The binder covers a varied surface of a glucose–fructose oxidoreductase from Planctomycetota: loops bearing aromatic and methionine side chains, strands rich in phenylalanine beside an acidic turn, and helices that mix nonpolar and polar groups.

Target sequence: MIRIGIAGLGFMGMVHYETYQKLRGAKVVALTDNCPEKRAGDWRSIKGNFGPPGRQMDLSHLRVHESIDDLLADPEVDLVDVTLPPAMHADVAIRALRAGKHVFSEKPLALALGDCDRMVKAADAAGRRLLVGHVLPYFPEYAWALKTARGGKYGRVLGASFKRVISDPHWMRGYWDAAVVGGPMLDLHVHDAHFVRCLLGMPTRVTTRGSTRNGLAEHWHSLMEFADPGVTVHAESGVIDQPGRPFLHGFEIRLERATLAFEFATLGDESRYLCPPTLLDAKGGAKTVDLGAGDPMDAFAAELRDVVGAVSGKRLDGAAALDCAAARDAIALCQRQAESLAKGKTVRV

Starting minibinder, 89 residues: DFSDFFEAFFRFLQSLRRSRRYRRYRRGDGRYHSFDDFFFYFLDLFYRAYQRFRRSGDTSPEARRRFLRQMRLLFYAFWTFLFFLSVDQ

Backbone model:
Amino acid sequence: MIRIGIAGLGFMGMVHYETYQKLRGAKVVALTDNCPEKRAGDWRSIKGNFGPPGRQMDLSHLRVHESIDDLLADPEVDLVDVTLPPAMHADVAIRALRAGKHVFSEKPLALALGDCDRMVKAADAAGRRLLVGHVLPYFPEYAWALKTARGGKYGRVLGASFKRVISDPHWMRGYWDAAVVGGPMLDLHVHDAHFVRCLLGMPTRVTTRGSTRNGLAEHWHSLMEFADPGVTVHAESGVIDQPGRPFLHGFEIRLERATLAFEFATLGDESRYLCPPTLLDAKGGAKTVDLGAGDPMDAFAAELRDVVGAVSGKRLDGAAALDCAAARDAIALCQRQAESLAKGKTVRV
Amino acid sequence: DFSDFFEAFFRFLQSLRRSRRYRRYRRGDGRYHSFDDFFFYFLDLFYRAYQRFRRSGDTSPEARRRFLRQMRLLFYAFWTFLFFLSVDQ
């Protein structure tokens, strides 16, 4: 039984709390927030949720701490779940790790790569897990691709392509502000960068060409080269000016004896598979893979289940994709790709 | 049941489209609340899908299954966007 302390009761803190109630092997035992009303169970002020509206909660079965320091000192907490504002992630996570706790942090790991490096070092020094909420490997299509590529049945990965190009979300505050969202590189492409890291490890060189807006990458093609010169990965990422495609993602992954293909988009007001998850085999078969309903909330629950499993030591490979080193590496890769674009040159990773 | 739940849901969506917050979103007055804008953007997508289904006049089980599939795929896009993008949390 993993005993969880939640730090932060914003929208995501409430979502985490409700999800933990449905998991085996975990129990929320403590929480903290700097708002006295939230600590008293008045979650009616939690705004901006599409899930259940906030309500008055009975917290009498929990230890409700007045401060983060008190939560980190609680001897009955094994895992600290950090759902605080991003600027607080590094400090709170490092302090929790030094207090002998495991940490699960909401994305992003940190706003600056230097803070990410400090957090990775702290987890290593403490001998504890720092896991980060990068959910893409748990989406049905991406989970299927990763499992299939790692299973060995179809040989090793020979190359891949990824696409994440959507209509410019003009309606998002601060999207093109480096201090707020950081544009499509950090908002969208980072998820493919993380997945590439999970699939193949880090590239050795990247070459990125495209356009910029406000000093940020706008739309680009990035070629990623690996230690094996026969393996290359390409990504097309960013935005388009036309408003008719609010969402798109997909991949093609080439293995020695199969090719995995997938593309999903919203076009106008209809969403559809442009290519359903499909395995192309060596014998000429083209099989659509049935992955069920594909509900993203199931992916989120599976993510938290793997966090609990990894912290408990009961599953050997459960949360490798969520490890803080992978989260740090995804941000580092994005920075090298942005550097390559800005310089017009191939750069080393 | 399918019919009762979705009719209630879409009447609720119609009422939101008459709200002061929705009218502010539609005016595009250069100031936005990122969560409201995200929510109303996708609300319009759901509403248009419903209107297309309703105006077809097709009440067959096949038409219902197609509509339910469209709704599930729009929910896929909506929740994926919410989980990946830095929307006001």
């Amino acid at each position: 039984m993993i005993r969880i302390g939640i730090a932060g009761l914003g929208f995501m803190g409430m979502v985490h709390y409700e999800t933990y109630q449905k998991l085996r092997g975990a129990k929320v035992v403590a929480l903290t927030d700097n708002c006295p009303e939230k600590r008293a169970g008045d979650w009616r002020s939690i705004k901006g949720n599409f899930g259940p509206p906030g309500r008055q909660m009975d917290l009498s079965h929990l230890r409700v701490h007045e401060s983060i320091d008190d939560l980190l000192a609680d001897p009955e907490v094994d895992l600290v779940d950090v759902t605080l504002p991003p600027a607080m992630h590094a400090d709170v996570a490092i302090r929790a790790l030094r207090a002998g706790k495991h940490v699960f942090s909401e994305k992003p790991l940190a706003l600056a790569l230097g803070d990410c490096d400090r957090m990775v070092k702290a987890a290593d020094a403490a001998g504890r897990r720092l896991l980060v909420g990068h959910v893409l490997p748990y989406f049905p299509e991406y989970a299927w691709a990763l499992k299939t590529a790692r299973g060995g049945k179809y040989g090793r990965v020979l190359g891949a392509s990824f696409k994440r190009v959507i209509s410019d979300p003009h309606w998002m505050r601060g999207y093109w502000d480096a201090a707020v969202v950081g544009g499509p590189m950090l908002d969208l492409h980072v998820h493919d960068a993380h997945f590439v890291r999970c699939l193949l490890g880090m590239p050795t060189r990247v070459t990125t060409r495209g356009s910029t807006r406000n000093g940020l990458a706008e739309h680009w093609h990035s070629l990623m080269e690996f230690a094996d010169p026969g393996v290359t990965v390409h990504a097309e990422s960013g935005v388009i000016d036309q408003p008719g495609r609010p969402f798109l993602h997909g991949f093609e992954i080439r293995l020695e004896r199969a090719t995995l293909a997938f593309e999903f988009a919203t076009l106008g007001d209809e969403s559809r598979y442009l290519c359903p998850p499909t395995l192309l085999d060596a014998k000429g078969g083209a099989k659509t893979v049935d992955l069920g309903a594909g509900d993203p909330m199931d992916a989120f629950a599976a993510e938290l289940r793997d966090v609990v499993g990894a912290v408990s030591g009961k599953r050997l490979d459960g949360a490798a994709a969520l490890d803080c080193a992978a989260a740090r590496d995804a941000i580092a890769l994005c920075q090298r790709q942005a550097e390559s674009l800005a310089k017009g040159k191939t750069v080393r990773v | 049941d399918f019919s009762d739940f979705f009719e209630a849901f879409f009447r609720f969506l119609q009422s939101l489209r008459r709200s002061r917050r929705y009218r502010r979103y539609r005016r595009g007055d250069g100031r936005y609340h990122s969560f409201d804008d995200f929510f109303f953007y996708f609300l319009d997508l759901f509403y248009r899908a419903y209107q297309r289904f309703r105006r077809s006049g097709d009440t067959s089980p096949e038409a219902r299954r197609r509509f339910l599939r469209q709704m599930r795929l729009l929910f896929y896009a909506f929740w994926t966007f919410l989980f990946f993008l830095s929307v006001d949390q």

Every structure and binding effect here is computed, not measured. At the start, binder helix 3 reaches target F50, W171, P246, D269 and E270. Helix 4 lies against target F139, F247, F264 and their neighbours, and the tail meets target M172, D187 and L188. Each design is built from the best design so far and compared with it. Replacements are always in the binder.

What does R48S/F81D/Q89K do to the starting design?

Prediction: The combination is neutral and is not kept. Binder S48 trades a salt bridge with target D269 for a hydrogen bond, and D81 in helix 4 keeps target F247 but loses I166 and W171. In the tail, K89 gains a backbone hydrogen bond with target F11 and contact with M12, possibly offsetting those losses.

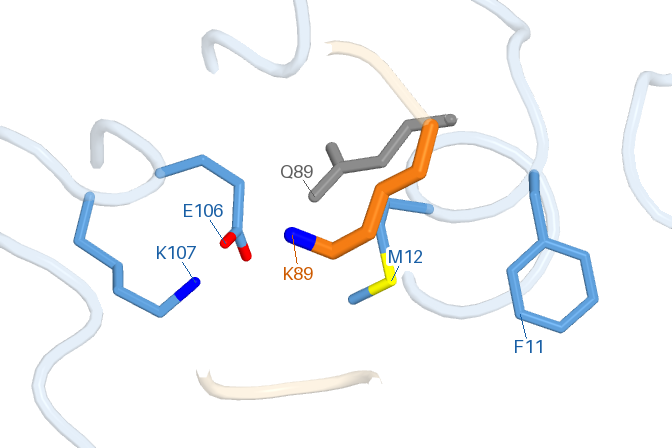
Q89K is shown near target F11, M12 and K107, with the old side chain gray, the new one orange and target residues blue. The close-ups each come from a single predicted structure, whose polar contacts are dashed; some don't hold up in repeat predictions, and the text doesn't count them.

How does Y41F/L85M fare?

Prediction: It is superior by the score and becomes the best design so far. Without its hydroxyl, F41 in helix 3 touches target W171 as well as P246. Tail residue M85 keeps leucine's partners and adds target I166, P169 and Y175, plus a backbone hydrogen bond to K107. Flexible methionine may fill this site more fully, though either replacement could be responsible.

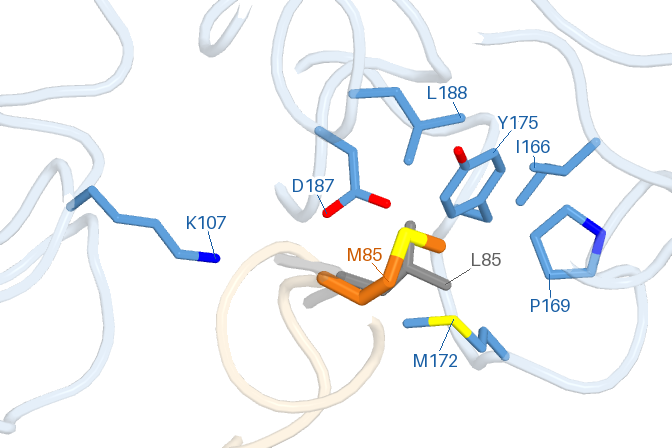
L85M is shown among target I166, P169, M172, Y175 and L188.

What follows from R69K/L74Y in helix 4?

Prediction: The pair is deleterious and is dropped. Position 69 has no lasting target contact with either side chain. Where leucine only grazes the surface, Y74 lies against target E270 and S271 and hydrogen-bonds to the D269 backbone. Binder R52, however, loses its salt bridge to target E270, which may outweigh the gain.

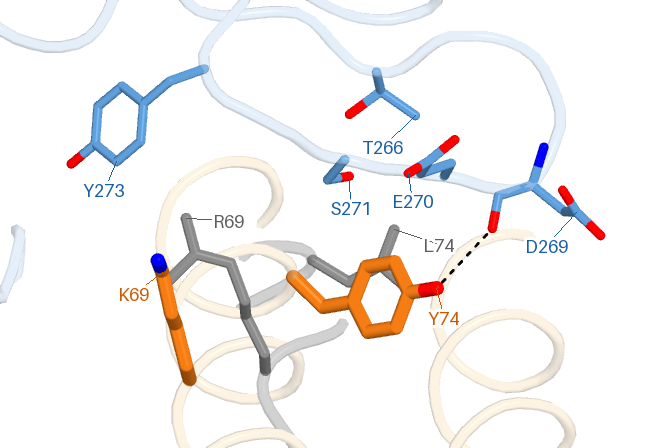
L74Y and R69K are shown with target D269, E270 and S271.

What is the effect of L73R/Y76S/D88I?

Prediction: This design is inferior by the score. In helix 4, R73 loses target Y273, while little S76 retains only target P296, giving up aromatic packing and hydrogen bonds to E141 and H249. In the tail, I88 cannot reproduce aspartate's hydrogen bonds to the backbone of target F11 and M12. Any of these losses could matter.

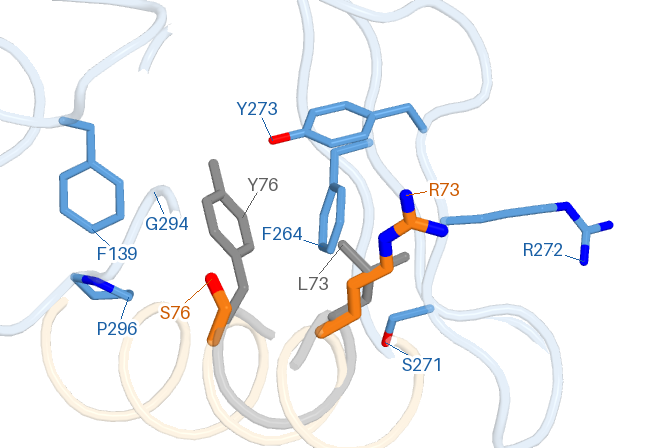
Y76S and L73R are shown with target F139, F264, Y273 and P296.

How does Y32D/R52H/T80F compare?

Prediction: The effect is deleterious. Loop residue 32 loses its faint contact with target W171 and R173, and H52 in helix 3 forfeits the salt bridges to target D269 and E270. F80 in helix 4 adds target H249 to threonine's partners, but the lost charge pairing may count for more.

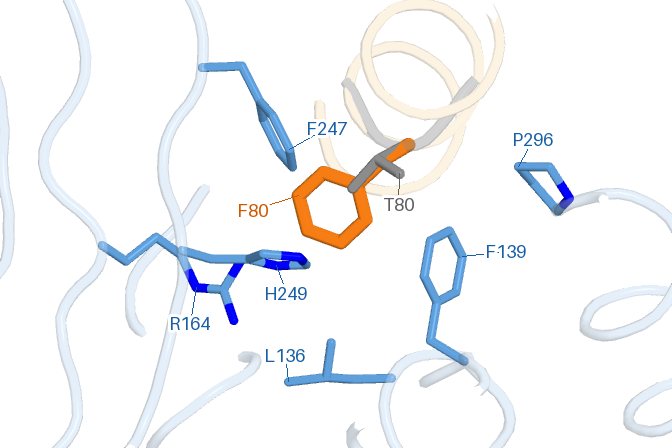
T80F is shown beside target F139, F247 and H249.

What happens with D37P/F84Y?

Prediction: The score is essentially unchanged, so neither is kept. P37 in helix 3 rests on target W171 as aspartate does. At the end of helix 4, Y84 gains a hydrogen bond to target H249 but loses its backbone bond to K107 and exchanges some packing partners, apparently an even trade.

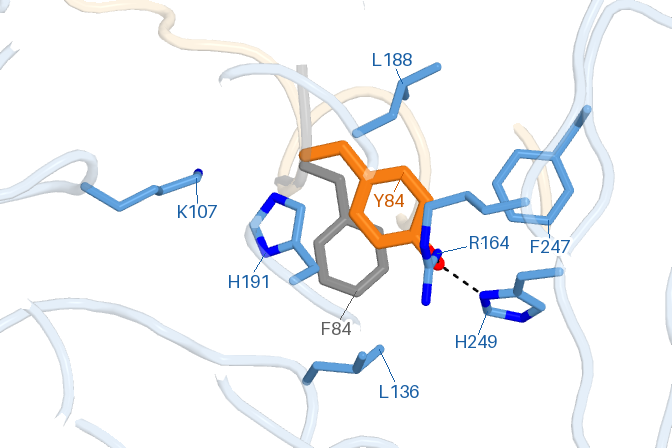
F84Y is shown among target L136, R164, H191, F247 and H249.

And F35L/R52K, both in helix 3?

Prediction: These replacements are neutral and are left behind. L35 settles against target F11, which phenylalanine only brushes. K52 keeps the salt bridge to target D269 but not E270, suggesting that lysine can do part of arginine's job.

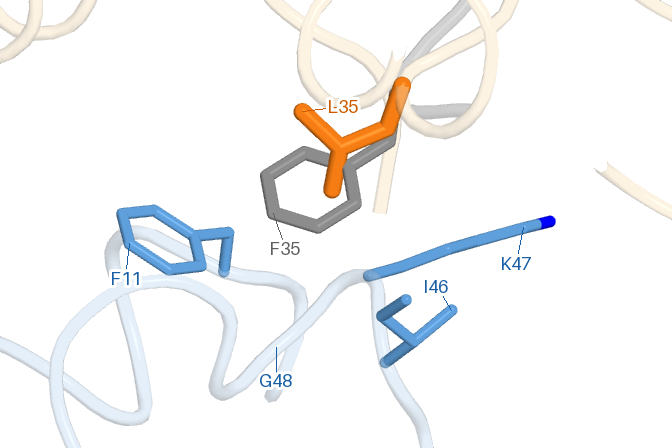
F35L is shown near target F11, I46 and K47.

Where does F12T/F84H stand?

Prediction: It is level with the best design so far, which stays. T12 in helix 1 gives up only marginal contact with target F50 and G51. H84 loses packing against target V135, L136 and F139, but keeps the backbone bonds to K107 and H191 and adds a possibly compensating hydrogen bond to R164.

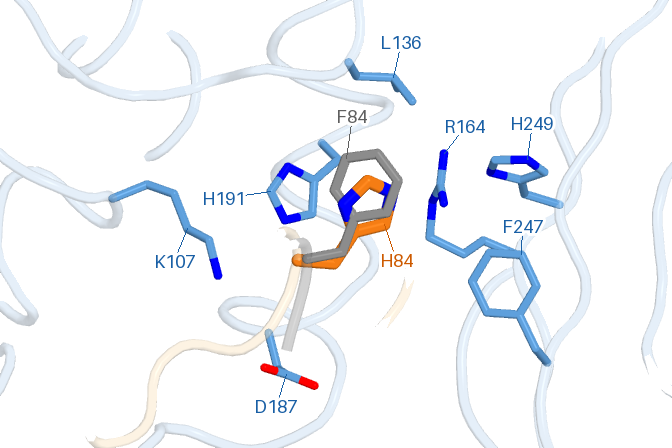
F84H is shown with target K107, R164 and H191.

What comes of F35V/F84Q?

Prediction: Again the result is neutral, and nothing carries forward. V35 only skims target F11. Like histidine, Q84 hydrogen-bonds to target R164 and preserves both backbone bonds, so an aromatic ring seems unnecessary at this position.

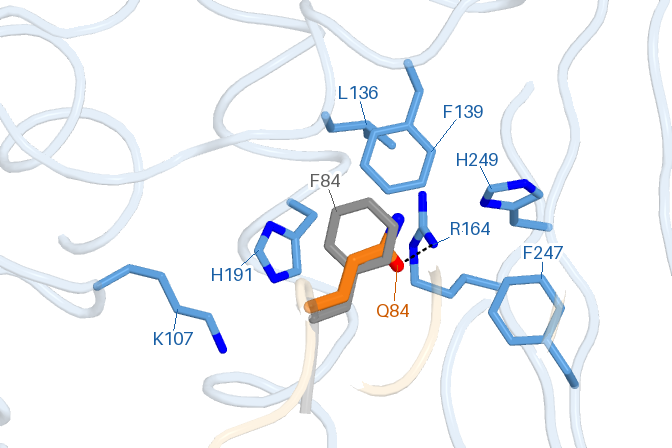
F84Q is shown with target K107, F139, R164 and H191.

How does the design respond to F41K/L73A?

Prediction: By the score, it is inferior. K41 forms a salt bridge with target D269 but leaves W171 and P246, while binder R52 loses its own bridge to that aspartate. The shorter A73 no longer reaches target Y273. Nonpolar packing thus appears to be spent on a charge pair that merely replaces another.

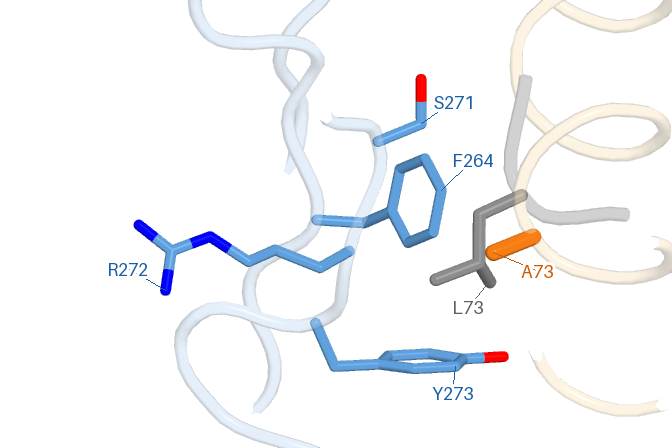
L73A is shown against target F264, S271 and Y273.

What does Y32E/D37N/L43M bring?

Prediction: The set is beneficial and carries forward. N37 stays on target W171 and adds a hydrogen bond to its backbone, plausibly because an amide can donate where a carboxylate cannot. E32 only grazes target R173, and position 43 in helix 3 has no stable contact before or after. Binder S34 also gains a bond to the target R173 backbone, so this loop may be held more closely, though no single replacement can be credited.

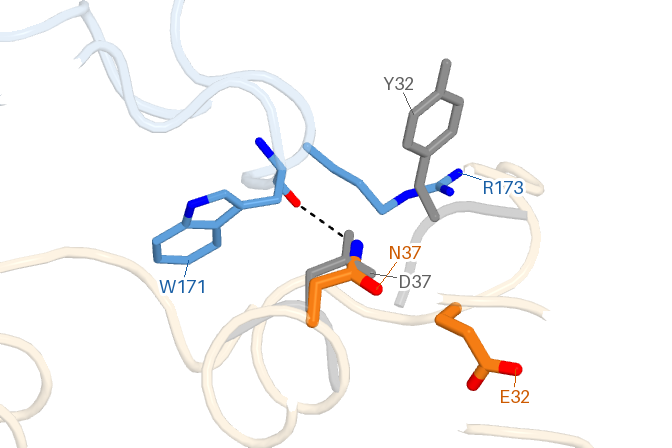
Y32E and D37N are shown with target W171 and R173.

What about L82Y/F83Q in helix 4?

Prediction: Together they are deleterious. Y82 keeps leucine's partners and adds a hydrogen bond to the target M12 backbone. Q83, however, loses target M12, P296 and M297, a nonpolar patch that probably suits a phenyl ring better than an amide.

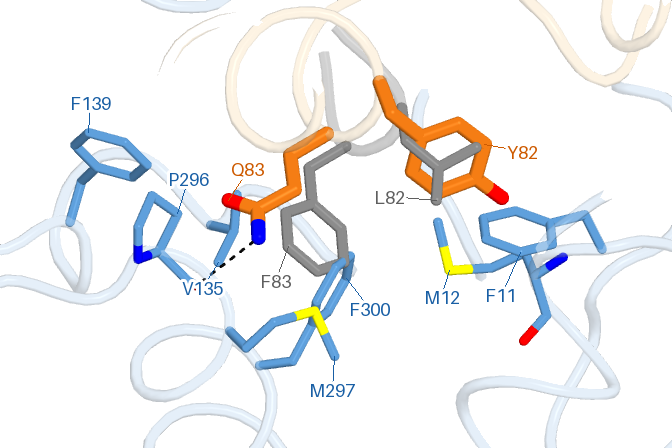
F83Q and L82Y are shown among target F11, M12, P296, M297 and F300.

How does N37Q/F84L turn out?

Prediction: Superior by the score, it becomes the best design so far. Q37 stays on target W171 without the hydrogen bond. L84 keeps its backbone bonds and contact with target F139 and H191, but releases V135 and L136. Elsewhere, binder A77 gains target F264 and binder F83 gains target V15, while other contacts lapse. These mixed changes do not clearly explain the improvement.

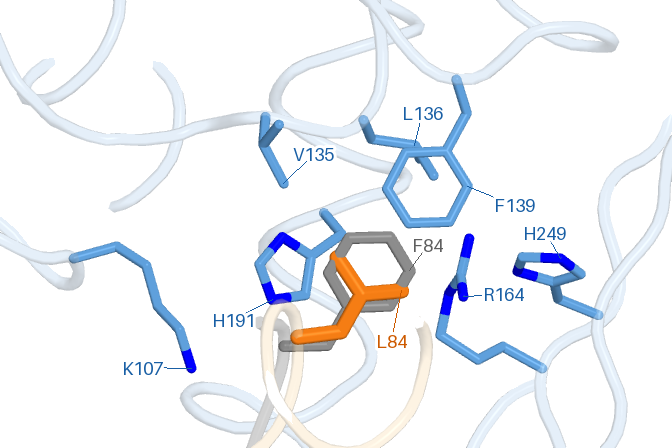
F84L is shown with target K107, L136, F139 and H191.

What results from S34P/F42W/Y76K?

Prediction: The combination is neutral and is not adopted. In helix 3, P34 loses the bond to target R173, while W42 reaches target P246, F247 and T266 from a previously unengaged position. K76 replaces tyrosine's hydrogen bonds with a salt bridge to target E141 and a bond to the G294 backbone. Gains and losses may cancel.

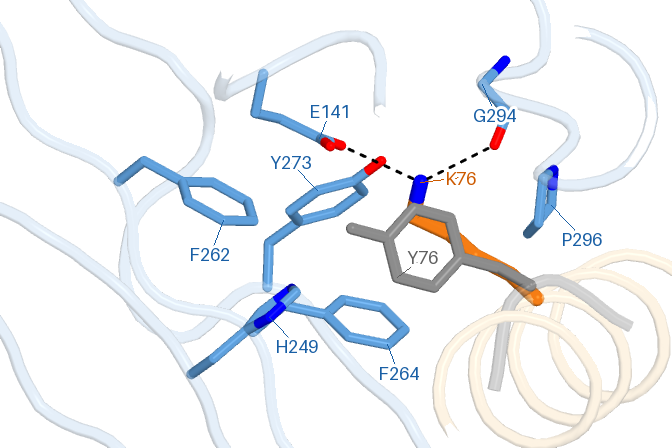
Y76K is shown among target E141, F264, Y273, G294 and P296.

The best design overall carries Y32E/D37Q/Y41F/L43M/F84L/L85M. It is far superior to the start by the score, and its interface is predicted with confidence.

Final sequence: DFSDFFEAFFRFLQSLRRSRRYRRYRRGDGREHSFDQFFFFFMDLFYRAYQRFRRSGDTSPEARRRFLRQMRLLFYAFWTFLFLMSVDQ

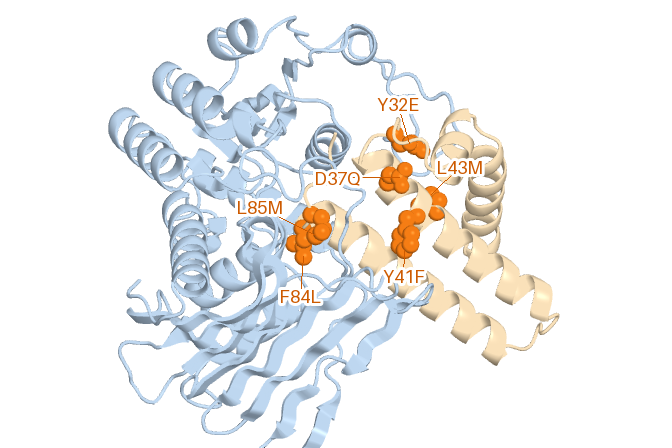
The final complex is shown with the target pale blue, the binder pale orange and side chains that differ from the start as orange spheres.

The predictions favor a largely nonpolar helix 4: L73 on the target strands, W79 and F83 against target P296 and M297, and a long side chain at 76 that can bond to target E141. Position 84 tolerates varied side chains, all retaining the backbone bond to target H191, with leucine in the best design. In the tail, the favored pattern is flexible, nonpolar M85, with D88 bonding to the target backbone. Helix 3 contributes an amide at 37 beside target W171, an aromatic ring at 41 on target P246, and positive charge at 52 facing target D269 and E270.

The predictions disfavor designs that shrink or charge 73, put serine at 76, make 41 or 83 strongly polar, place tyrosine at 74, or remove the charge at 52 or 88. Each of these replacements comes with others, so the individual cautions remain inferences.